# Questions and answers on a nanobody against a BIG2 domain-containing protein

The target is a BIG2 domain-containing protein from Bacteroidales bacterium.

Target sequence: MRNRMIINSLVCFLCISCIRSDGENLIQEINNDFLERIELSKKHIIMNVGDEILLCDIITGKFFSDYENTIIITHYPSNITVPEYNWMSSDPMVAEIRDNKLIGIFPGEALLIVKVKGLDEEAICSVTVLE

Starting nanobody, the first template, numbered straight along the chain: QVQLVESGGGSVQAGGSLRLSCAASGTTSNIYIMGWFRQAPGKEREGVAALLVSDGATYYADSVKGRFTVSLDNAKNTVYLQMNSLKPEDTALYYCAAYPKRRLGEPLPKDSSYWGQGTQVTVSA

The two are predicted to dock like this:
Amino acid sequence: MRNRMIINSLVCFLCISCIRSDGENLIQEINNDFLERIELSKKHIIMNVGDEILLCDIITGKFFSDYENTIIITHYPSNITVPEYNWMSSDPMVAEIRDNKLIGIFPGEALLIVKVKGLDEEAICSVTVLE
Amino acid sequence: QVQLVESGGGSVQAGGSLRLSCAASGTTSNIYIMGWFRQAPGKEREGVAALLVSDGATYYADSVKGRFTVSLDNAKNTVYLQMNSLKPEDTALYYCAAYPKRRLGEPLPKDSSYWGQGTQVTVSA
């Protein structure tokens, strides 16, 4: 029991990267109907106009040393393949997604939303952009 | 240091057009976002339009979308706001702002944004 929980936690921490990991031999062609949930490493962020934060997924499988400047998406169970994430902003005038980054554009409030392509599963991070 | 100077404000009748200019001078090489804000009497300041300097992407408030256009002249370091089909509700003091690129989580310097003094736009019915 404890070892299985530790393994699941280690997969989340060990697989944090903006760069896709190659050579994963445990990747299965799993129907997306087996996906239980996704989570974001941050649920609320405060940023300033001109700030950038990286948007990374756990599937790419590299350690990332700049955790404070990264939002990481994790899927459960961790041993399945998720086909594609779609990132969206509820208000691109406040915060915009470009080149795998969230950019603070104008002061205000927005939601960062990520969905799994073809499924109803989503995760949300509230974003406050300050001057 | 960056200095911003707005111009082009004035009075027009509803349905008219104005073009605002915001000339940037000083150390402008680190400016990442330029934008326009407005504040009407008794109201909170609101964002109108923004532009990413790196690739020219533009963003608009819903209230001005389709009527206003923001653009950049890199050679002159000048951002424009073309305002068409003006309404009395557009009456406000318009400000230009400029923001440098920053990393989330680093302490903000005191000069984290630059602002002009504003230019008045008055739209009569």
């Amino acid at each position: 029991m404890r070892n299985r929980m530790i393994i699941n936690s280690l997969v989340c921490f060990l697989c944090i990267s903006c760069i896709r990991s190659d050579g994963e031999n445990l990747i299965q062609e799993i129907n997306n109907d087996f996906l239980e949930r996704i989570e974001l490493s941050k649920k609320h962020i405060i940023m300033n106009v001109g700030d950038e934060i990286l948007l990374c997924d756990i599937i790419t499988g590299k350690f990332f040393s700049d955790y404070e400047n990264t939002i990481i998406i994790t899927h459960y169970p961790s041993n399945i393949t998720v086909p594609e994430y779609n990132w969206m902003s509820s208000d691109p005038m406040v915060a915009e997604i470009r080149d795998n980054k969230l950019i603070g554009i104008f002061p205000g409030e927005a939601l960062l939303i990520v969905k799994v392509k073809g499924l109803d599963e989503e995760a949300i991070c509230s974003v406050t952009v300050l001057e | 240091q960056v200095q911003l100077v707005e111009s082009g404000g004035g009075s027009v009748q509803a349905g008219g057009s104005l073009r605002l200019s915001c000339a940037a001078s000083g150390t402008t090489s680190n400016i990442y976002i330029m934008g326009w804000f407005r504040q009407a009497p008794g109201k909170e300041r609101e964002g109108v339009a923004a532009l990413l300097v790196s690739d020219g992407a533009t963003y608009y408030a819903d209230s001005v979308k389709g009527r206003f256009t923001v653009s950049l002249d890199n050679a002159k370091n000048t951002v424009y706001l073309q305002m068409n089909s003006l309404k009395p509700e557009d009456t406000a003091l318009y400000y230009c702002a400029a923001y440098p690129k920053r990393r989330l989580g680093e302490p903000l310097p005191k000069d984290s944004s630059y602002w002009g003094q504003g230019t008045q736009v008055t739209v009569s019915a």

Every structure and every binding outcome below comes from computation; none has been measured.

## 1. Y32->W with D55->S

In the template, Y32 (CDR1) packs on the target's G50, E52 and I103 and hydrogen-bonds to E52. D55 (CDR2) forms a salt bridge with the target's R98. Imagine a binder that differs from the template only by Y32->W and D55->S. How would its affinity for the target compare?

Much lower, by prediction. The model finds no dependable placement for the design, so there are no new contacts to read. A likely factor is lost polarity: W lacks the hydroxyl of Y, and S has no charge to offer R98. The two effects cannot be separated.

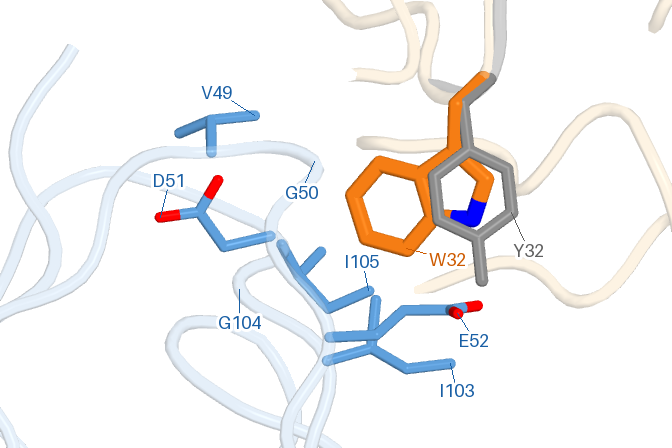
Y32->W in orange over the old side chain in gray, laid onto the earlier pose, with the target's G50, E52 and I103 among the residues in blue. Throughout, dashed lines are the polar contacts of just the one model drawn; a bond that most other predictions lack is treated as absent in the text.

## 2. Y99->S with L104->I

Both residues sit in CDR3. Y99 packs on the target's V49; L104 packs on M47 and I53, and its backbone hydrogen-bonds to N69. Would the design with Y99->S and L104->I bind the target less well than the template?

Yes, far less well, the prediction says. Again no trustworthy pose emerges. S is small and polar, a probable mismatch for V49, while L to I is a subtle change of shape. Which mutation matters more stays open.

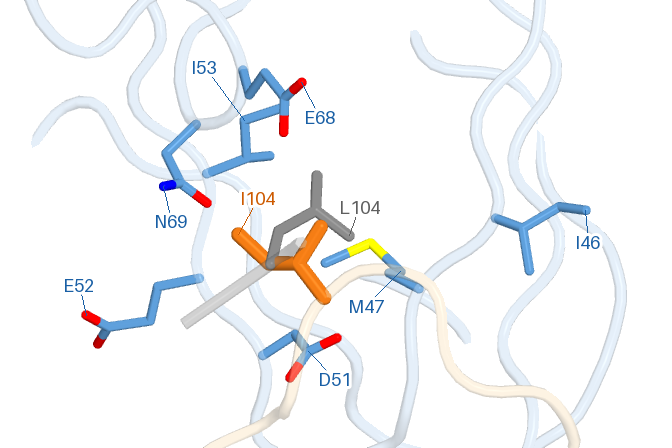
L104->I laid onto the earlier pose, near the target's M47, I53 and N69.

## 3. D55->N with Y59->H

D55 holds its salt bridge with the target's R98. Nearby in CDR2, Y59 packs on M93, E96 and I105. Is binding to the target enhanced by D55->N and Y59->H together?

No, it is predicted to be strongly diminished, and the modelled complex is too uncertain to give contacts. N is close to D in size but carries no charge, so the attraction to R98 probably weakens. H may also cover M93 and I105 less well than Y, but the pair hides each share.

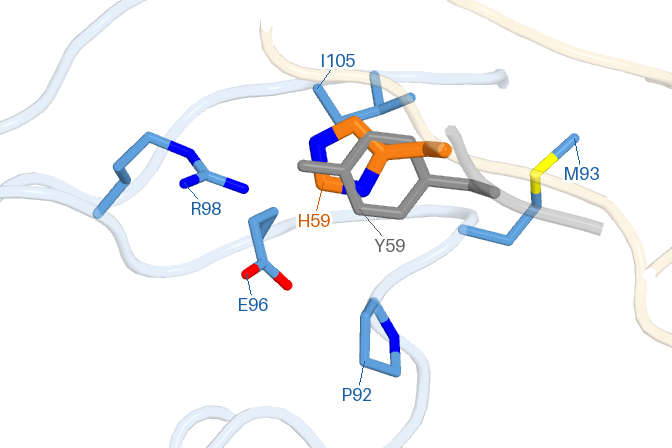
Y59->H beside the target's M93, E96, R98 and I105.

## 4. Y99->I with L108->S

Y99 packs on the target's V49, and L108, also in CDR3, packs on N48. Do Y99->I and L108->S render the binder less effective at binding the target?

Yes, much less effective, according to the prediction, with no reliable pose. I is greasy enough for V49 but lacks an aromatic ring, and S offers less surface to N48 than L. Either loss could contribute.

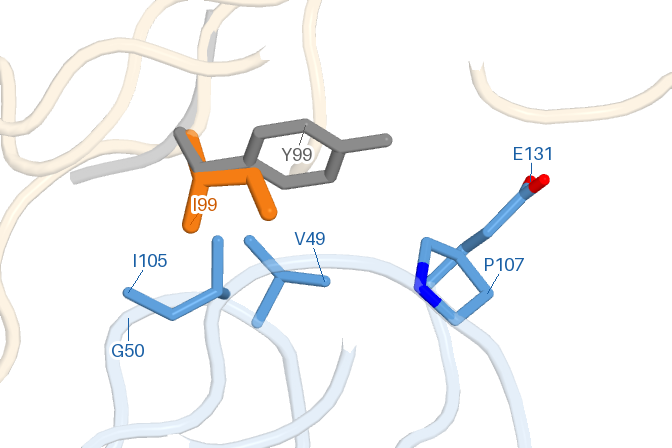
Y99->I laid onto the earlier pose, with V49, G50 and E131 among the target residues shown.

## 5. Y32->P with L52->D

Y32 packs on the target's G50, E52 and I103 and hydrogen-bonds to E52. L52 (CDR2) packs on R98 and I105. Picture the template with only Y32->P and L52->D changed. How would its affinity compare?

Much lower affinity is predicted, and the model cannot place the design with confidence. P has no side-chain group to hydrogen-bond with E52, and D sets a charge where L met greasy I105. Being near R98 evidently does not rescue the pair.

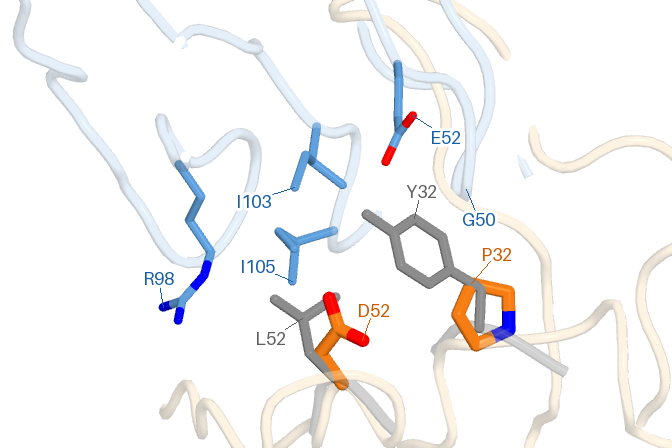
Y32->P and L52->D laid onto the earlier pose, near the target's G50, E52, R98, I103 and I105.

## 6. L104->Y with L108->P

L104 packs on the target's M47 and I53, with a backbone hydrogen bond to N69; L108 packs on N48. Would a design carrying L104->Y and L108->P bind the target less well than the template?

No, it is predicted to bind far better, and both mutations enter the template. Y104 packs on K42, I45, M47 and I53, keeps the backbone bond to N69 and pairs backbone to backbone with E52. P108 has no lasting contact, and L52 no longer packs on R98. The broad aromatic ring of Y probably covers more of this largely greasy patch, though P108 may also help.

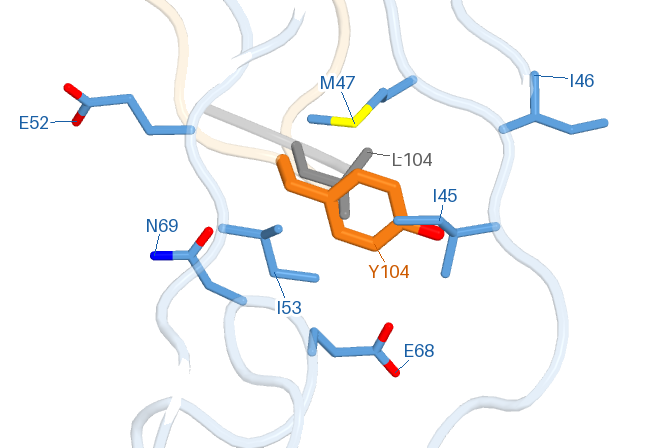
L104->Y with the target's I45, M47, I53, E52 and N69.

## 7. Y99->A with Y104->W

In the new template Y99 packs on the target's V49 and hydrogen-bonds to E131. Y104 covers K42, I45, M47 and I53, with backbone bonds to E52 and N69. Is binding enhanced by Y99->A and Y104->W?

No, the prediction is a large loss, with no pose worth trusting. A removes the ring and hydroxyl that met V49 and E131. W is aromatic too, but bulkier than Y and without its hydroxyl; whether it would fail alone is unknown.

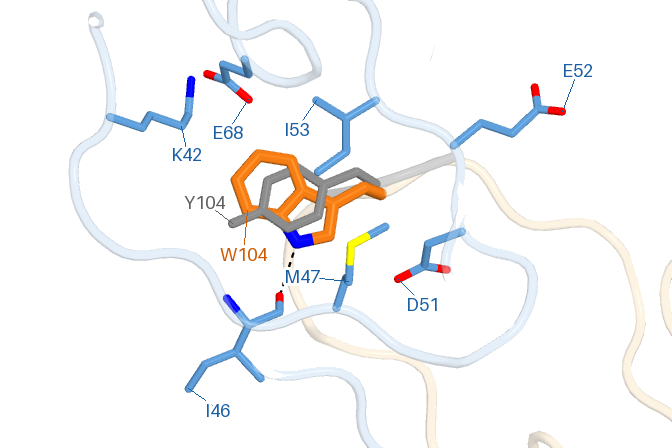
Y104->W near the target's K42, M47, E52 and I53.

## 8. Y32->D with Y59->D

Y32 packs on the target's G50, E52 and I103 and hydrogen-bonds to E52. Y59 packs on P92, M93, E96 and I105 and hydrogen-bonds to E96. Does putting D at both positions make the binder less effective?

Yes, far less effective by prediction, and the pose is lost. Each D brings a negative charge towards a negative target residue, E52 or E96, so repulsion is a plausible cause.

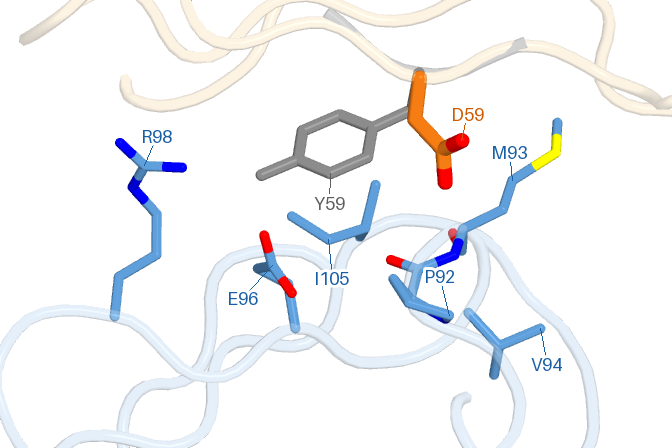
Y59->D laid onto the earlier pose, with P92, M93, E96 and I105 among the target residues shown.

## 9. R103->N with Y104->I

R103 (CDR3) forms a salt bridge with the target's D66 and packs on N69. Y104 packs on K42, I45, M47 and I53 and makes backbone bonds to E52 and N69. Imagine these two changed to N and I, and nothing else. How would the affinity compare?

Much lower, the prediction says. N103 only just reaches E52, and I104 packs on D51, I53 and N69, without the backbone bonds. Binder residues A61, K101 and W115 also lose their packing on M93, E52 and E131, while L52 regains R98. Losing the charge facing D66 and the ring at 104 may both hurt.

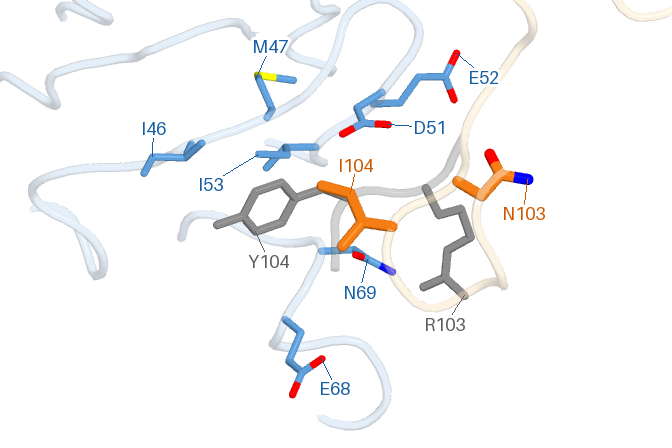
R103->N and Y104->I near the target's M47, E52, I53 and N69.

## 10. Y99->F with G105->Q

Y99 packs on the target's V49 and hydrogen-bonds to E131. G105, next to Y104, has no lasting contact. Would Y99->F and G105->Q together bind less well than the template?

No, better binding is predicted, and F99 and Q105 join the template. F99 packs on V49 and E131, while Q105 still touches nothing steadily. P108 now packs on I46 and L52 on R98, but R102 loses its salt bridge with D51, and the binder's K101 comes near the target's like-charged K101. F is greasier than Y, which may suit V49; Q105's share is unclear.

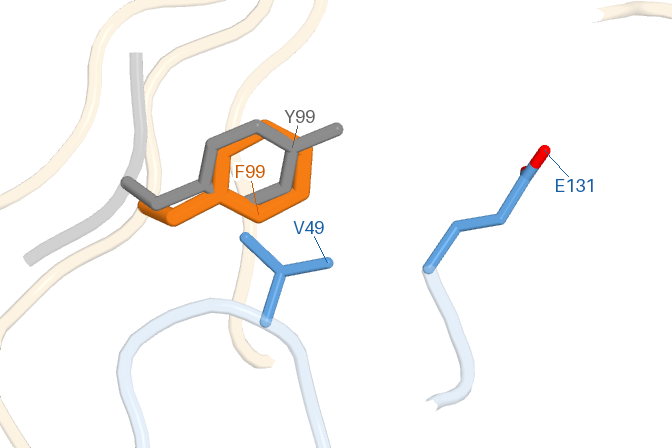
Y99->F facing the target's V49 and E131.

## 11. F99->Y with Y104->L

F99 packs on the target's V49 and E131. Y104 packs on I45, M47 and I53, with backbone bonds to E52 and N69. Is binding enhanced by F99->Y and Y104->L?

No, it is predicted to be diminished. Y99 packs on V49 alone. L104 packs on M47, D51 and I53 and keeps the backbone pairing with E52, but not the bond to N69. The binder's E106 gains a salt bridge with K42, while P108 loses N48 and W115 loses E131. L has no ring to spread over the patch, a likely part of the cost.

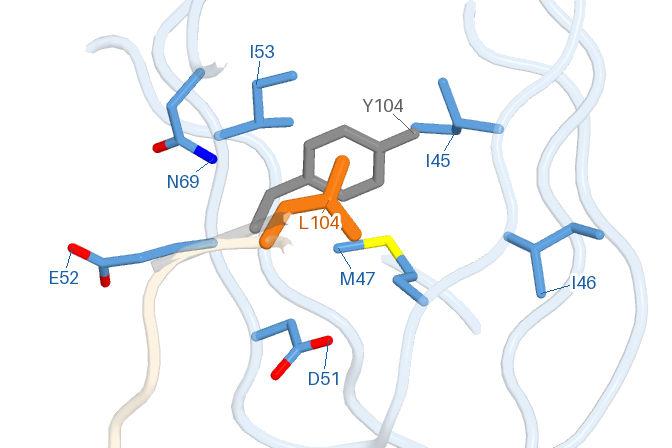
Y104->L with the target's I45, M47, D51, I53 and N69.

## 12. P100->K with Y104->A

P100 (CDR3) lies near the target's V49 and G50 with little real contact. Y104 packs on I45, M47 and I53, with backbone bonds to E52 and N69. Do P100->K and Y104->A render the binder less effective?

Yes, less effective by prediction. K100 only grazes G50. A104 packs on D51 and I53 and keeps the bond to N69, but loses the pairing with E52. R102 gains N48 and a salt bridge with D51; F99 loses E131, and P108 loses I46 and M47. The small side chain of A probably leaves the patch poorly covered.

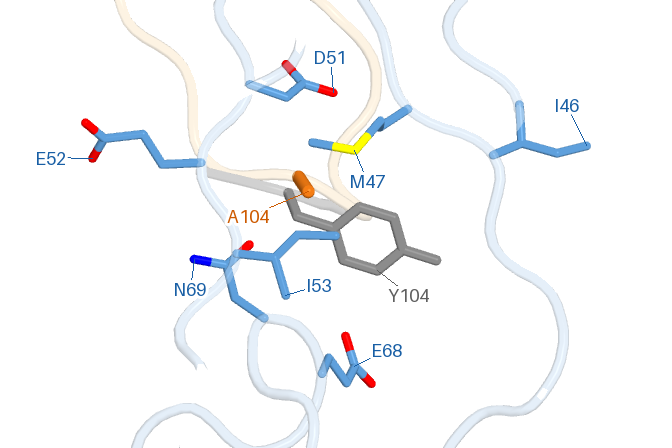
Y104->A near the target's M47, D51, I53 and N69.

## 13. Y32->N with A57->S

Y32 packs on the target's G50, E52 and I103 and hydrogen-bonds to E52. A57 (CDR2) sits at the edge of R98. Take the template and change only these two, to N and S. How would its affinity compare?

Higher affinity is predicted, so N32 and S57 are carried forward. N32 hydrogen-bonds to E52 and to the backbone of G50, and S57 hydrogen-bonds to R98. L52 shifts its packing from R98 to I103. The added polar bonds are a reasonable explanation, without showing which mutation counts more.

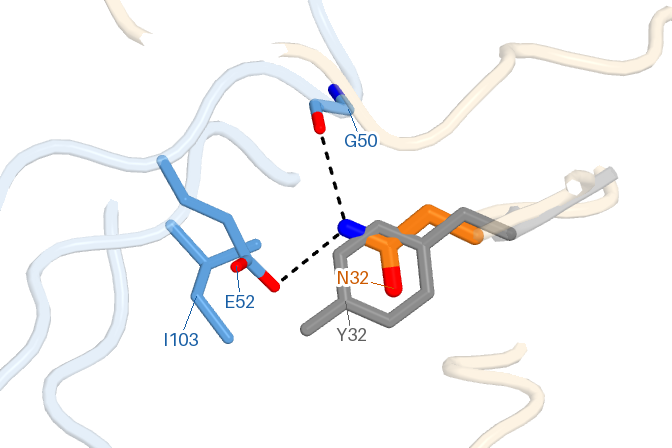
Y32->N with the target's G50, E52 and I103.

## 14. L52->A with Y59->I

L52 packs on the target's I103. Y59 packs on M93, E96, I105 and F106 and hydrogen-bonds to E96. Would L52->A and Y59->I leave the binder holding the target less well?

Yes, far less well, the prediction says, and no dependable pose remains. A offers I103 little surface, and I cannot make the hydrogen bond to E96. The two losses cannot be told apart.

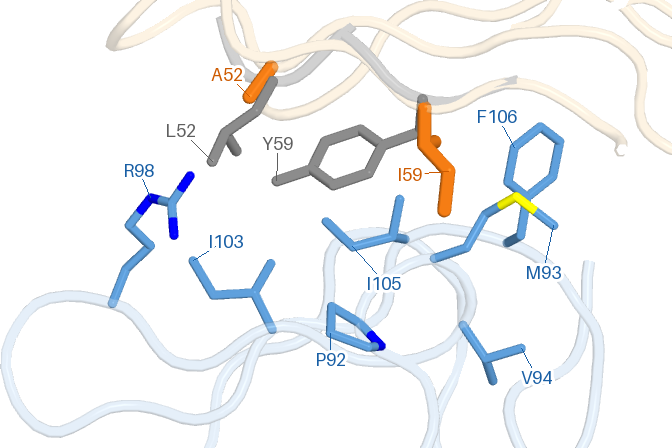
L52->A and Y59->I laid onto the earlier pose, near the target's M93, I103, I105 and F106.

## 15. N32->R with Y104->R

N32 hydrogen-bonds to the target's E52 and the backbone of G50. Y104 packs on K42, I45, M47 and I53, with backbone bonds to E52 and N69. Is binding enhanced by placing R at both positions?

No, weaker binding is predicted. Yet R32 gains a salt bridge with E52, and R104 keeps both backbone bonds, packs on I45, M47, D51 and I53 and bonds to the backbone of I46. K101 loses its packing on E52. The contacts alone do not explain the drop; a charge set against the greasy patch at 104 may be costly.

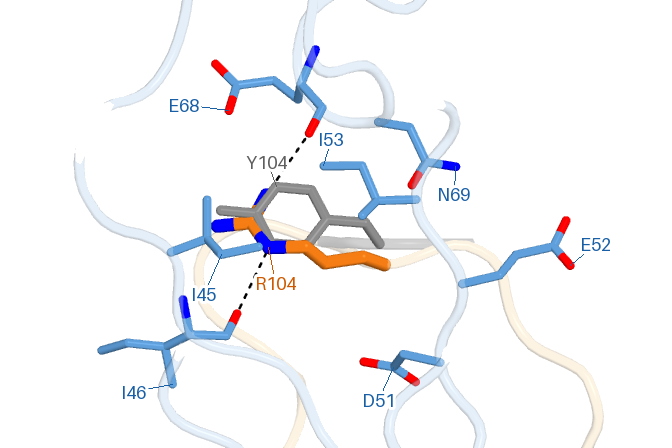
Y104->R with the target's I45, I46, D51, I53 and N69.

## Which design comes out best?

The template from design 13 remains the best. It carries Y32->N, A57->S, Y99->F, L104->Y, G105->Q and L108->P, and is predicted to bind far more strongly than the starting nanobody.

Final sequence: QVQLVESGGGSVQAGGSLRLSCAASGTTSNINIMGWFRQAPGKEREGVAALLVSDGSTYYADSVKGRFTVSLDNAKNTVYLQMNSLKPEDTALYYCAAFPKRRYQEPPPKDSSYWGQGTQVTVSA

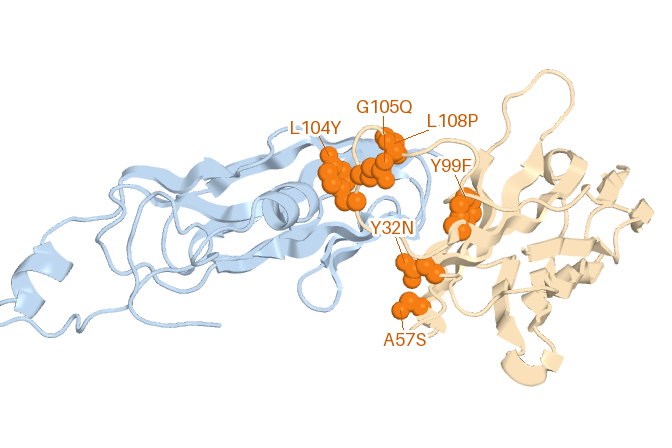
The whole final complex, with the target in pale blue, the binder in pale orange and the side chains that differ from the start as orange spheres.

## What does this target want from a binder?

The predictions favor Y at 104, where a broad ring covers the target's I45, M47 and I53. I, L, A, R and W all fare worse there, though always alongside another mutation. At 99 they favor F against V49; S, I and A accompany large losses.

At 32, a compact polar N that reaches E52 and G50 does best. D risks repulsion, W and P accompany large losses, and even R, with its salt bridge, comes with a decline.

In CDR2, the safer course is to keep D55 for R98, L52 for the greasy surface around I103 and I105, and Y59 for M93, I105 and E96. Every replacement tried at these three goes with a large predicted loss, but never alone. S57 adds a polar contact to R98. R103 also seems worth keeping, on the evidence of one paired mutation.

The things to avoid are negative charge facing E52 or E96, and small or charged side chains over the greasy patch at 104. Because every design changes two residues at once, each lesson about a single position remains provisional.